# Minibinder design review: NusG

The target is the transcriptional antiterminator NusG from Spirochaetota.

Target sequence: MHYFAVQVWTGHEQDYIRQLERDQGFAENFHIYLPTRKLNLRKLGKLKAVEQPVFPGYVFLEAPDAVLDRNLRWQLRTCNHFIRLLPATNQPRPLVDKDRLLLSHFISLHRPADTSKVYFDENDRIVVVEGALKGLEGCIVKVNRRKGRVKVLLDMCGSAFSLDLGFETIERADKSSADKGSAEQHEST

Starting binder sequence: MKKKYTEEEVMFMLRQLVKEFEKKGMSNEEMKKRLKAFVKEYSGKVSKKTAKRLQEQEAIMLEDLE

Predicted complex (target, then binder):
């Protein structure tokens, strides 16, 4: 399968996808991905989960062929909020290398990117145990331990995207009971 | 009564016309004729902004059919 970036109006990604899904037969050969993240925000004293695109203004077409035919390109550009196919609407090219791998990371979550489980090592470096941050450690540019948030900087199709993700600090699994038991052994009975 | 179509409605109708081209294997000359007829009919049934967009899409499609 091949993936193509479709640039659309920021904030209209779902509206764009809905138009294509109305077209009979589209889903038989094609699928549109919109990677999202969830972050809990406090509004008016209430905690609300807010879901937003990881790559605002972009959706990703999954297609069986590396070349998009004329009729498919016409279909894509006649939906409202369409801007362009990358790198050009007349000559779209599939995602390759790091762009393809980054997209695949978010698709493989099968859900919005959410809170990751981490711990901090003896050098105060974040260690990701599980969650959406696993595999994105090299993209981390800021860690806010008090708020339980990290900022990652993602490069997709030559554009930079700043993304905040939550984390939960957990106990280190490599602290064995034997080591801990040795250190905590006491003389009383 | 003058019926106005939204931009989304008329672009959906255009996409269905294009799908008919593919399904029936129409010649480029038949496609051009049908596209011109569609834009002529619906340009008066939509907003000025939408009519301009229809005409822009028509021009692109006609060029592709050359």
């Amino acid at each position: 399968m091949h993936y193509f970036a479709v640039q659309v109006w920021t904030g209209h990604e779902q509206d764009y996808i809905r138009q294509l899904e109305r077209d009979q037969g589209f889903a038989e050969n094609f699928h549109i991905y919109l990677p999202t993240r969830k972050l809990n925000l406090r509004k008016l004293g209430k905690l609300k989960a807010v879901e937003q695109p990881v790559f605002p203004g972009y959706v990703f077409l999954e297609a069986p062929d590396a070349v998009l035919d004329r009729n498919l390109r016409w279909q894509l550009r006649t939906c409202n909020h369409f801007i362009r196919l990358l790198p050009a609407t007349n000559q779209p090219r599939p995602l390759v290398d790091k762009d393809r791998l980054l997209l695949s990371h978010f698709i493989s979550l099968h859900r919005p990117a959410d809170t990751s489980k981490v711990y901090f090592d003896e050098n105060d470096r974040i260690v990701v145990v599980e969650g959406a941050l696993k595999g994105l450690e090299g993209c981390i540019v800021k860690v806010n331990r008090r708020k339980g948030r990290v900022k990652v900087l993602l490069d997709m199709c030559g554009s930079a995207f700043s993304l905040d993700l939550g984390f939960e600090t957990i106990e280190r699994a490599d602290k064995s009971s034997a080591d801990k038991g040795s250190a905590e052994q006491h003389e009383s009975t | 009564m003058k019926k106005k179509y939204t931009e989304e409605e008329v672009m959906f109708m255009l996409r269905q016309l294009v799908k008919e081209f593919e399904k029936k294997g129409m010649s480029n000359e038949e496609m051009k004729k049908r596209l011109k007829a569609f834009v002529k009919e619906y340009s008066g049934k939509v907003s000025k902004k939408t009519a301009k967009r229809l005409q822009e899409q028509e021009a692109i499609m006609l060029e592709d059919l050359e």

All structures and binding outcomes here come from computation, and none has been measured.

## The Trp74 face and the Asp23–Thr78 patch

The first mutant carries p.Met61Val in binder helix 3, where methionine rests against the target's Trp74. Its predicted association with the target is strongly disfavored relative to the starting design. No reliable pose emerges, possibly because valine is too short to reach the indole and, being β-branched, suits a helix poorly.

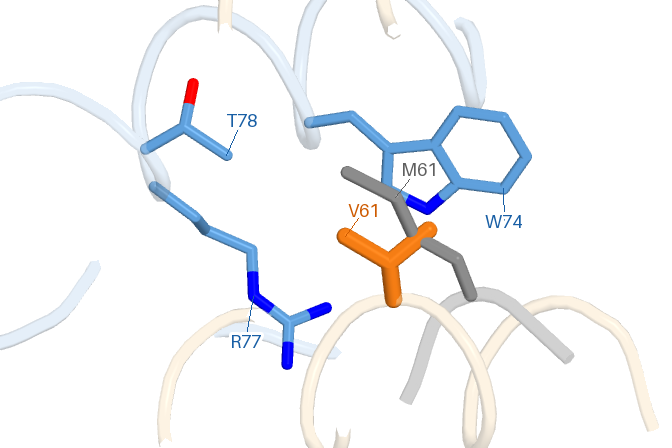
Binder p.Met61Val near target Trp74, Arg77 and Thr78, with the old side chain in gray, the new one in orange and target residues in blue. The close-ups each come from a single predicted structure, whose polar contacts are dashed; the text counts only contacts that most of the models share.

The next mutant combines p.Glu8Arg, p.Arg15Glu and p.Met61Leu. In helix 1, Glu8 touches target Gln19 and pairs with Arg22, while Arg15 forms a salt bridge with target Asp23, hydrogen-bonds to the Thr78 backbone and lies against Gln75, Thr78 and Cys79. Met61 meets Trp74. The mutations render the modelled binder far less sticky, and its placement is uncertain. Both charge reversals could turn attraction into repulsion, though their effects cannot be separated from that of the leucine.

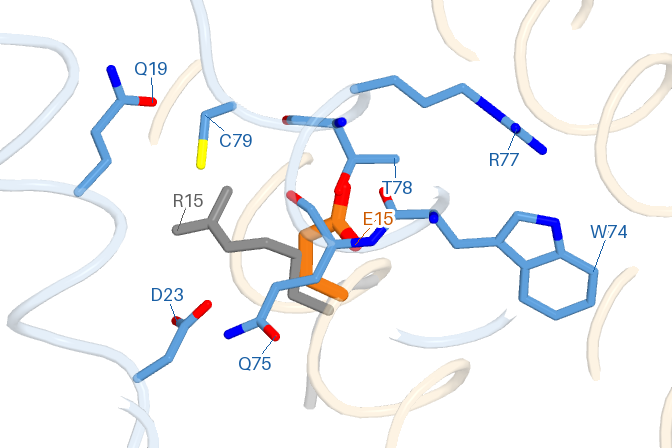
Binder p.Arg15Glu, overlaid on the earlier pose, near target Asp23, Gln75, Thr78 and Cys79.

With p.Met61Ala, the side chain touching target Trp74 becomes a methyl group. This is predicted to reduce affinity, and no dependable pose results. Alanine favors helices, so lost nonpolar contact is the likelier explanation.

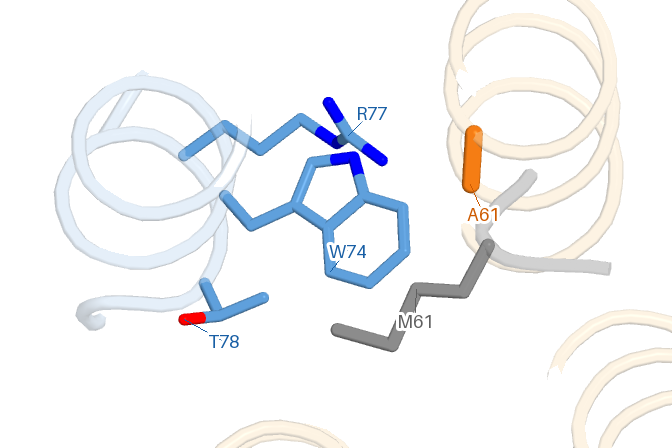
Binder p.Met61Ala near target Trp74, Arg77 and Thr78.

Another mutant brings together p.Phe12Tyr, p.Arg15Tyr and p.Asp64Asn. Phe12 leans on target Arg22, and Arg15 links Asp23 to Thr78. In helix 3, Asp64 touches target Arg70, hydrogen-bonds to Trp74 and pairs with Arg77. Predicted association is heavily disfavored relative to the starting design, with no settled pose. Removing the charges behind those salt bridges is a plausible cause, but no mutation is isolated.

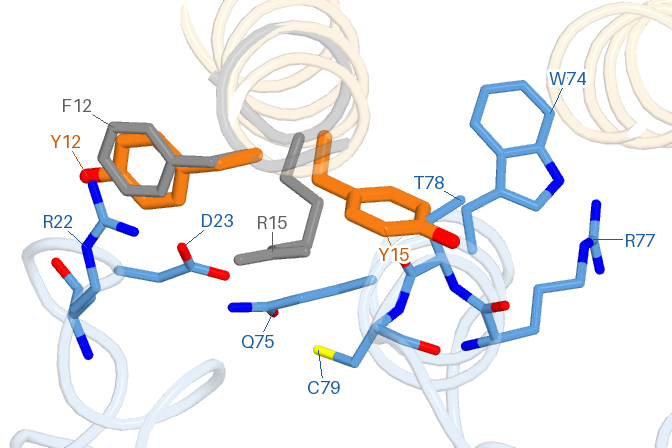
Binder p.Arg15Tyr and p.Phe12Tyr, overlaid on the earlier pose, near target Arg22, Asp23 and Thr78.

The mutation p.Arg15Lys keeps the positive charge facing target Asp23 and Thr78. It renders the binder less sticky in the prediction. Lysine touches Thr78 and Cys79 and hydrogen-bonds to the Gln75 backbone, and binder Glu8 gains contact with target Asn80, but the Asp23 salt bridge and Thr78 backbone bond disappear. Arginine's broad guanidinium group can probably serve both partners at once in a way that a single amine cannot.

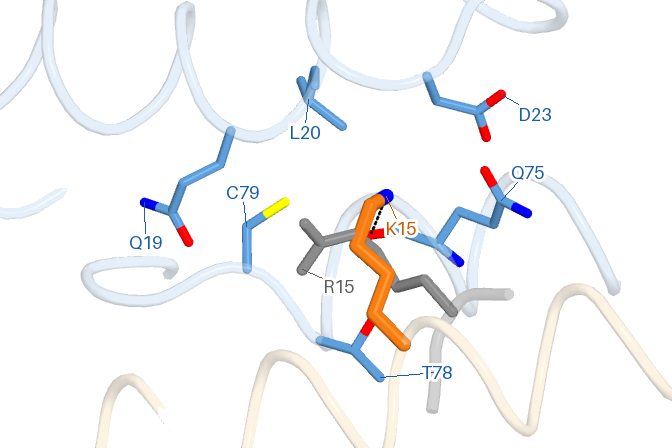
Binder p.Arg15Lys near target Asp23, Gln75, Thr78 and Cys79.

Taken alone, p.Met61Leu sets a similarly sized nonpolar residue where methionine meets target Trp74. Incorporating it is expected to reduce affinity, and the pose is unresolved. Together with valine and alanine, this suggests that the site needs methionine's reach and unbranched flexibility as well as its hydrophobicity.

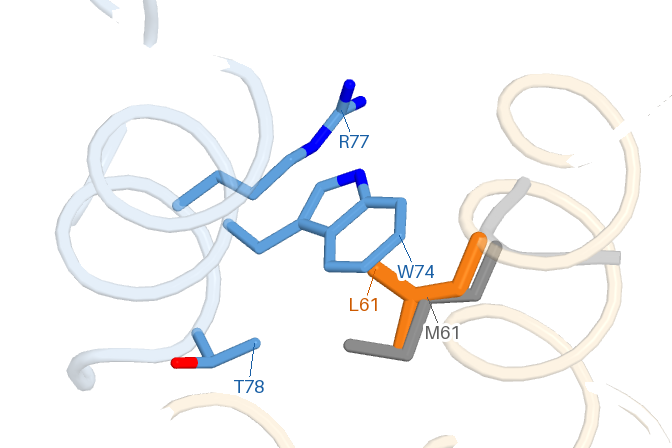
Binder p.Met61Leu near target Trp74, Arg77 and Thr78.

The mutations p.Gln57Asp, p.Met61Trp and p.Leu65Ile run along helix 3, where Gln57 contacts target Thr78 and both Met61 and Leu65 contact Trp74. Computed association is strongly disfavored relative to the starting design, and no trustworthy pose is found. Tryptophan may crowd the target's indole, while aspartate and isoleucine may weaken the helix.

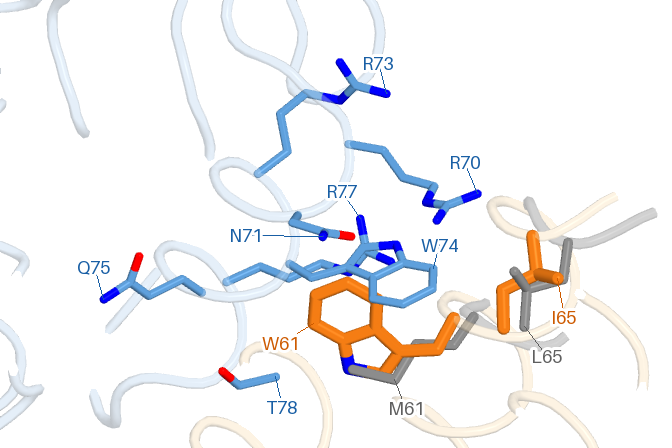
Binder p.Met61Trp and p.Leu65Ile, overlaid on the earlier pose, near target Arg70, Trp74 and Thr78.

## Helix 1 and the Gln24 edge

The mutation p.Lys19Ala shortens a helix 1 side chain that hydrogen-bonds to the backbone of target Gln24. It renders the modelled binder stickier and is carried forward in the best design so far. Alanine makes no lasting target contact, while binder Phe12 gains packing against target Asp23. The contacts do not clearly explain the gain, though alanine may steady the helix and avoid the cost of immobilizing a flexible lysine.

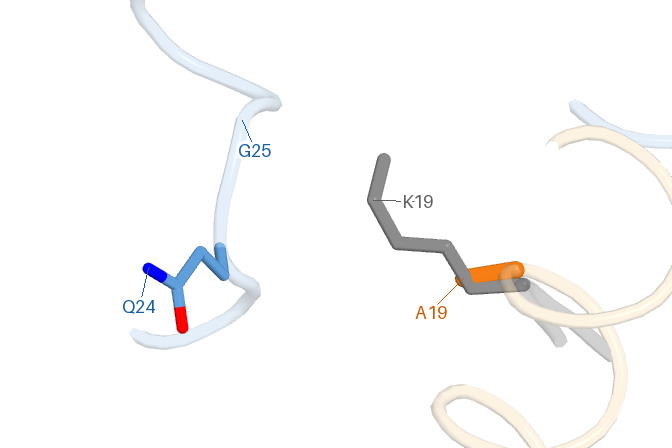
Binder p.Lys19Ala near target Gln24 and Gly25.

On this background come p.Met11Gln, p.Arg15His and p.Gln57Glu. Met11 and Gln57 both touch target Thr78, Gln57 also hydrogen-bonds to Arg77, and Arg15 still spans Asp23 and Thr78. Incorporating the set is predicted to reduce affinity sharply, leaving the pose in doubt. Histidine, shorter and mostly neutral, is unlikely to reproduce arginine's network, although the other mutations may contribute.

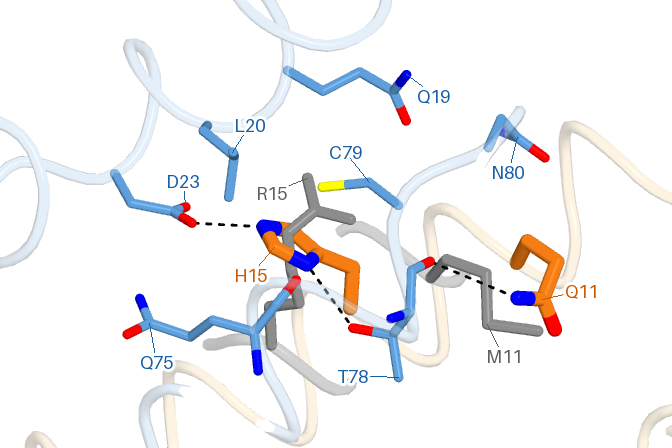
Binder p.Arg15His and p.Met11Gln near target Asp23, Thr78, Cys79 and Asn80.

The next mutant has p.Phe12Pro, p.Val18Ile and p.Met61His. Phe12 lies against target Arg22 and Asp23, Val18 against Asn71 and Trp74, and Met61 against Trp74. Predicted association is greatly disfavored relative to the best design so far, with no convincing pose. Proline could disrupt helix 1, and losing Met61 is already costly alone, so little can be concluded about isoleucine.

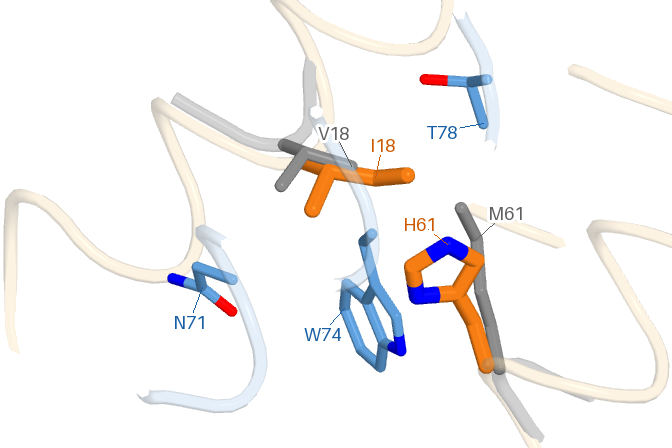
Binder p.Met61His and p.Val18Ile, overlaid on the earlier pose, near target Asn71, Trp74 and Thr78.

## Around Trp74, Arg77 and Thr78

The mutations p.Val18Phe, p.Gln57His and p.Ile60Tyr replace the valine beside target Asn71 and Trp74, the glutamine at Arg77 and Thr78, and the isoleucine resting on Arg77. Together they render the binder stickier in the model, and all three enter the best design so far.

Phe18 lies against target Trp74, Gln75 and Thr78. His57 keeps the Arg77 hydrogen bond and packs against Arg77 and Thr78. Tyr60 reaches Trp74, Arg77, Thr89 and Asn90, and hydrogen-bonds to Arg73 and the Thr89 backbone. Binder Asp64 gains a salt bridge with target Arg73, while binder Arg53 loses its backbone bonds to Arg77 and Cys79. The rings probably cover this surface more fully, but the credit belongs to the set.

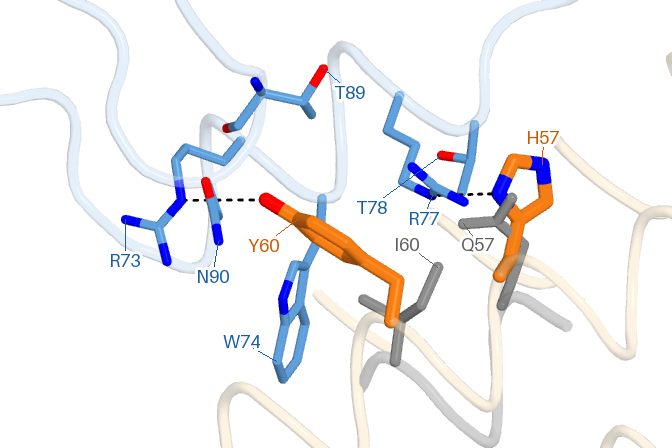
Binder p.Ile60Tyr and p.Gln57His near target Arg73, Trp74, Arg77, Thr78 and Thr89.

Next are p.Glu8Gln, p.Met31Tyr and p.Arg53Lys. Glu8 now pairs with target Arg18 and Arg22, whereas Met31 in helix 2 only grazes Arg70 and Arg53 only grazes Arg77. Incorporating these is expected to reduce affinity greatly, and no firm pose is obtained. Neutralizing Glu8 may be responsible, though a bulky tyrosine could also disturb the binder's own packing.

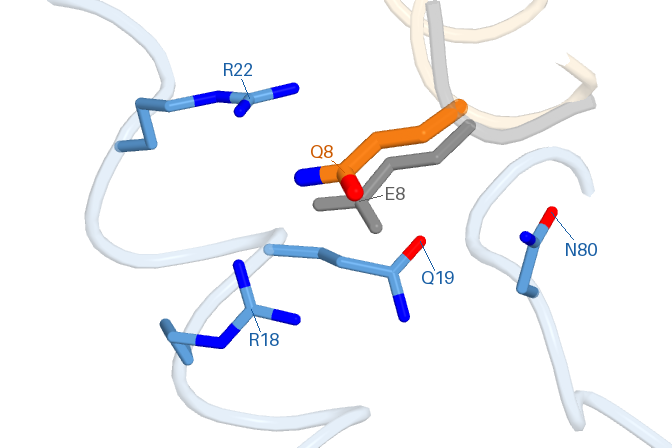
Binder p.Glu8Gln, overlaid on the earlier pose, near target Arg18, Gln19 and Arg22.

Another mutant combines p.Phe12His, p.Arg15Lys and p.Phe18Tyr. Phe12 rests on target Arg22, Arg15 joins Asp23 to the Thr78 backbone, and Phe18 covers Trp74, Gln75 and Thr78. Its computed association is strongly disfavored relative to the best design so far.

His12 leaves Arg22 and only brushes Asp23, while Tyr18 hydrogen-bonds to Thr78. Lys15 does pair with Asp23 here, but its backbone bond goes to target Gln19 instead of Thr78. Lysine thus again fails to duplicate arginine's network, and added polarity at positions 12 and 18 may compound the loss.

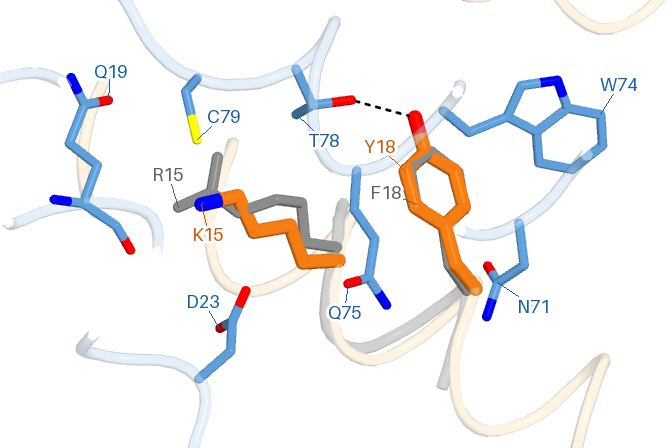
Binder p.Arg15Lys and p.Phe18Tyr near target Gln19, Asp23, Trp74 and Thr78.

The mutation p.Glu56His changes a helix 3 residue that scarcely reaches target Arg77. It renders the modelled binder about as sticky as before and is not kept. His56 hydrogen-bonds to Arg77, but binder Glu8 loses its salt bridge to target Arg18 and Tyr60 its bond to Arg73. These changes may roughly cancel.

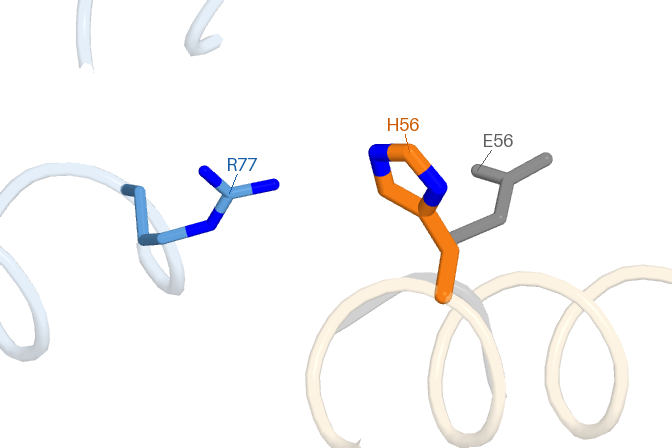
Binder p.Glu56His near target Arg77.

## The Arg70–Arg73 flank and the Thr89 loop

The mutations p.Asn28Trp, p.Met61Tyr and p.Asp64Met alter helices 2 and 3. Asn28 hydrogen-bonds to target Arg70, Met61 touches Trp74, and Asp64 contacts Arg70, pairs with Arg73 and hydrogen-bonds to Trp74. The combination is predicted to reduce affinity severely, without a credible pose. Losing polar partners for the arginines and putting a rigid ring at position 61 could each contribute.

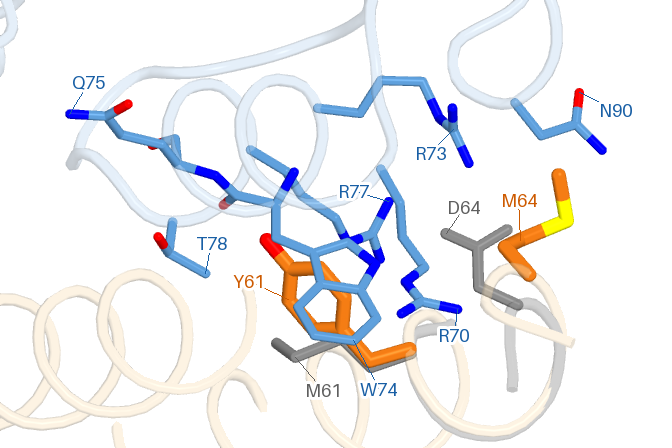
Binder p.Asp64Met and p.Met61Tyr, overlaid on the earlier pose, near target Arg70, Arg73 and Trp74.

With p.Tyr60Trp, a larger ring replaces the tyrosine that packs against target Trp74, Arg77, Thr89 and Asn90 and bonds to Arg73 and Thr89. Predicted association is strongly disfavored relative to the best design so far. Trp60 touches Arg77, Phe82 and Thr89, but gives up Trp74 and the hydrogen bonds. Contacts also shift along helix 1, where Phe12 leaves target Arg22, suggesting that the extra bulk changes how the whole binder sits.

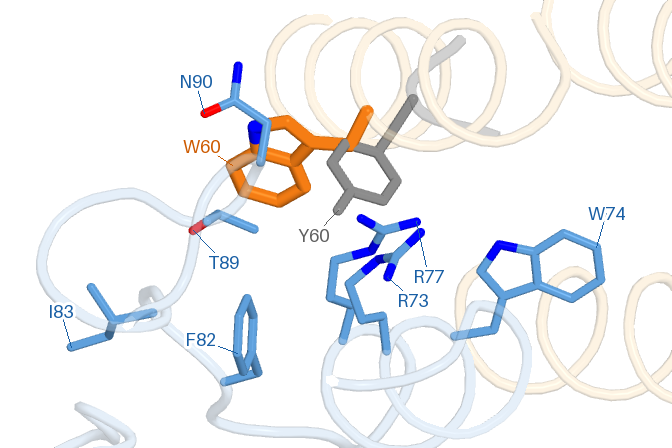
Binder p.Tyr60Trp near target Arg73, Trp74, Arg77, Phe82 and Thr89.

The next mutant carries p.Phe21Met, p.Met31Gln and p.Asp64Glu. Phe21 in helix 1 rests on target Trp74, Met31 skims Arg70, and Asp64 engages Arg70, Arg73 and Trp74. These mutations render the binder stickier in the prediction, and all are kept.

Met21 and Gln31 touch the target only lightly. Glu64 retains the Arg70 contact, Arg73 salt bridge and Trp74 hydrogen bond. Binder Glu22 gains contact with target Asn71, while Tyr60 loses its hydrogen bonds and its contact with Thr89. The contacts offer no clear explanation, although glutamate suits a helix better than aspartate while keeping the charge.

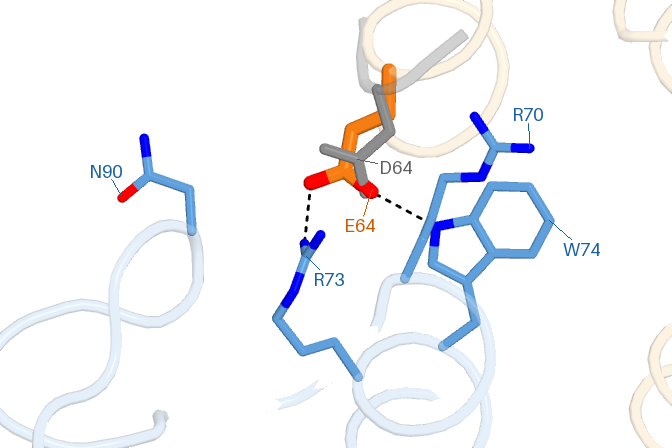
Binder p.Asp64Glu near target Arg70, Arg73, Trp74 and Asn90.

## The interface as a whole

The best design overall carries p.Val18Phe, p.Lys19Ala, p.Phe21Met, p.Met31Gln, p.Gln57His, p.Ile60Tyr and p.Asp64Glu. It is predicted to bind far better than the starting design, with a confidently modelled interface.

Final binder sequence: MKKKYTEEEVMFMLRQLFAEMEKKGMSNEEQKKRLKAFVKEYSGKVSKKTAKRLQEHEAYMLEELE

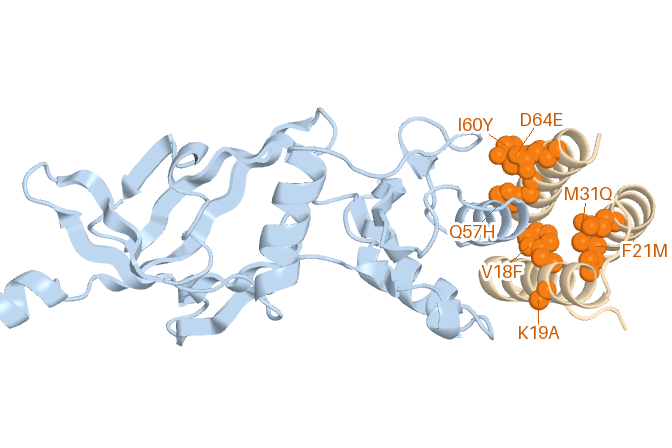
The final complex, with the target in pale blue, the binder in pale orange and side chains that differ from the start as orange spheres.

The predictions favor surrounding target Trp74 with binder Phe18, Leu35, Tyr60, Met61 and Leu65, with His57 against neighboring Arg77 and Thr78. Shape appears to matter: position 61 prefers methionine to alanine, valine or leucine, and position 60 prefers tyrosine to tryptophan.

Around this core, they favor arginine at binder position 15 to link target Asp23 with the Thr78 backbone, while alanine is preferred to lysine at position 19. The favored design also has an acid at position 64 for target Arg73 and Trp74, Glu8 and Phe12 against target Arg22, and Asn28 bonded to target Arg70, although these positions were changed only in combinations.

The changes to avoid, on these predictions, are replacing Arg15 or Met61, even conservatively, and putting tryptophan at position 60. With less certainty, the same goes for removing the negative charge at position 8 or 64 and placing proline within helix 1.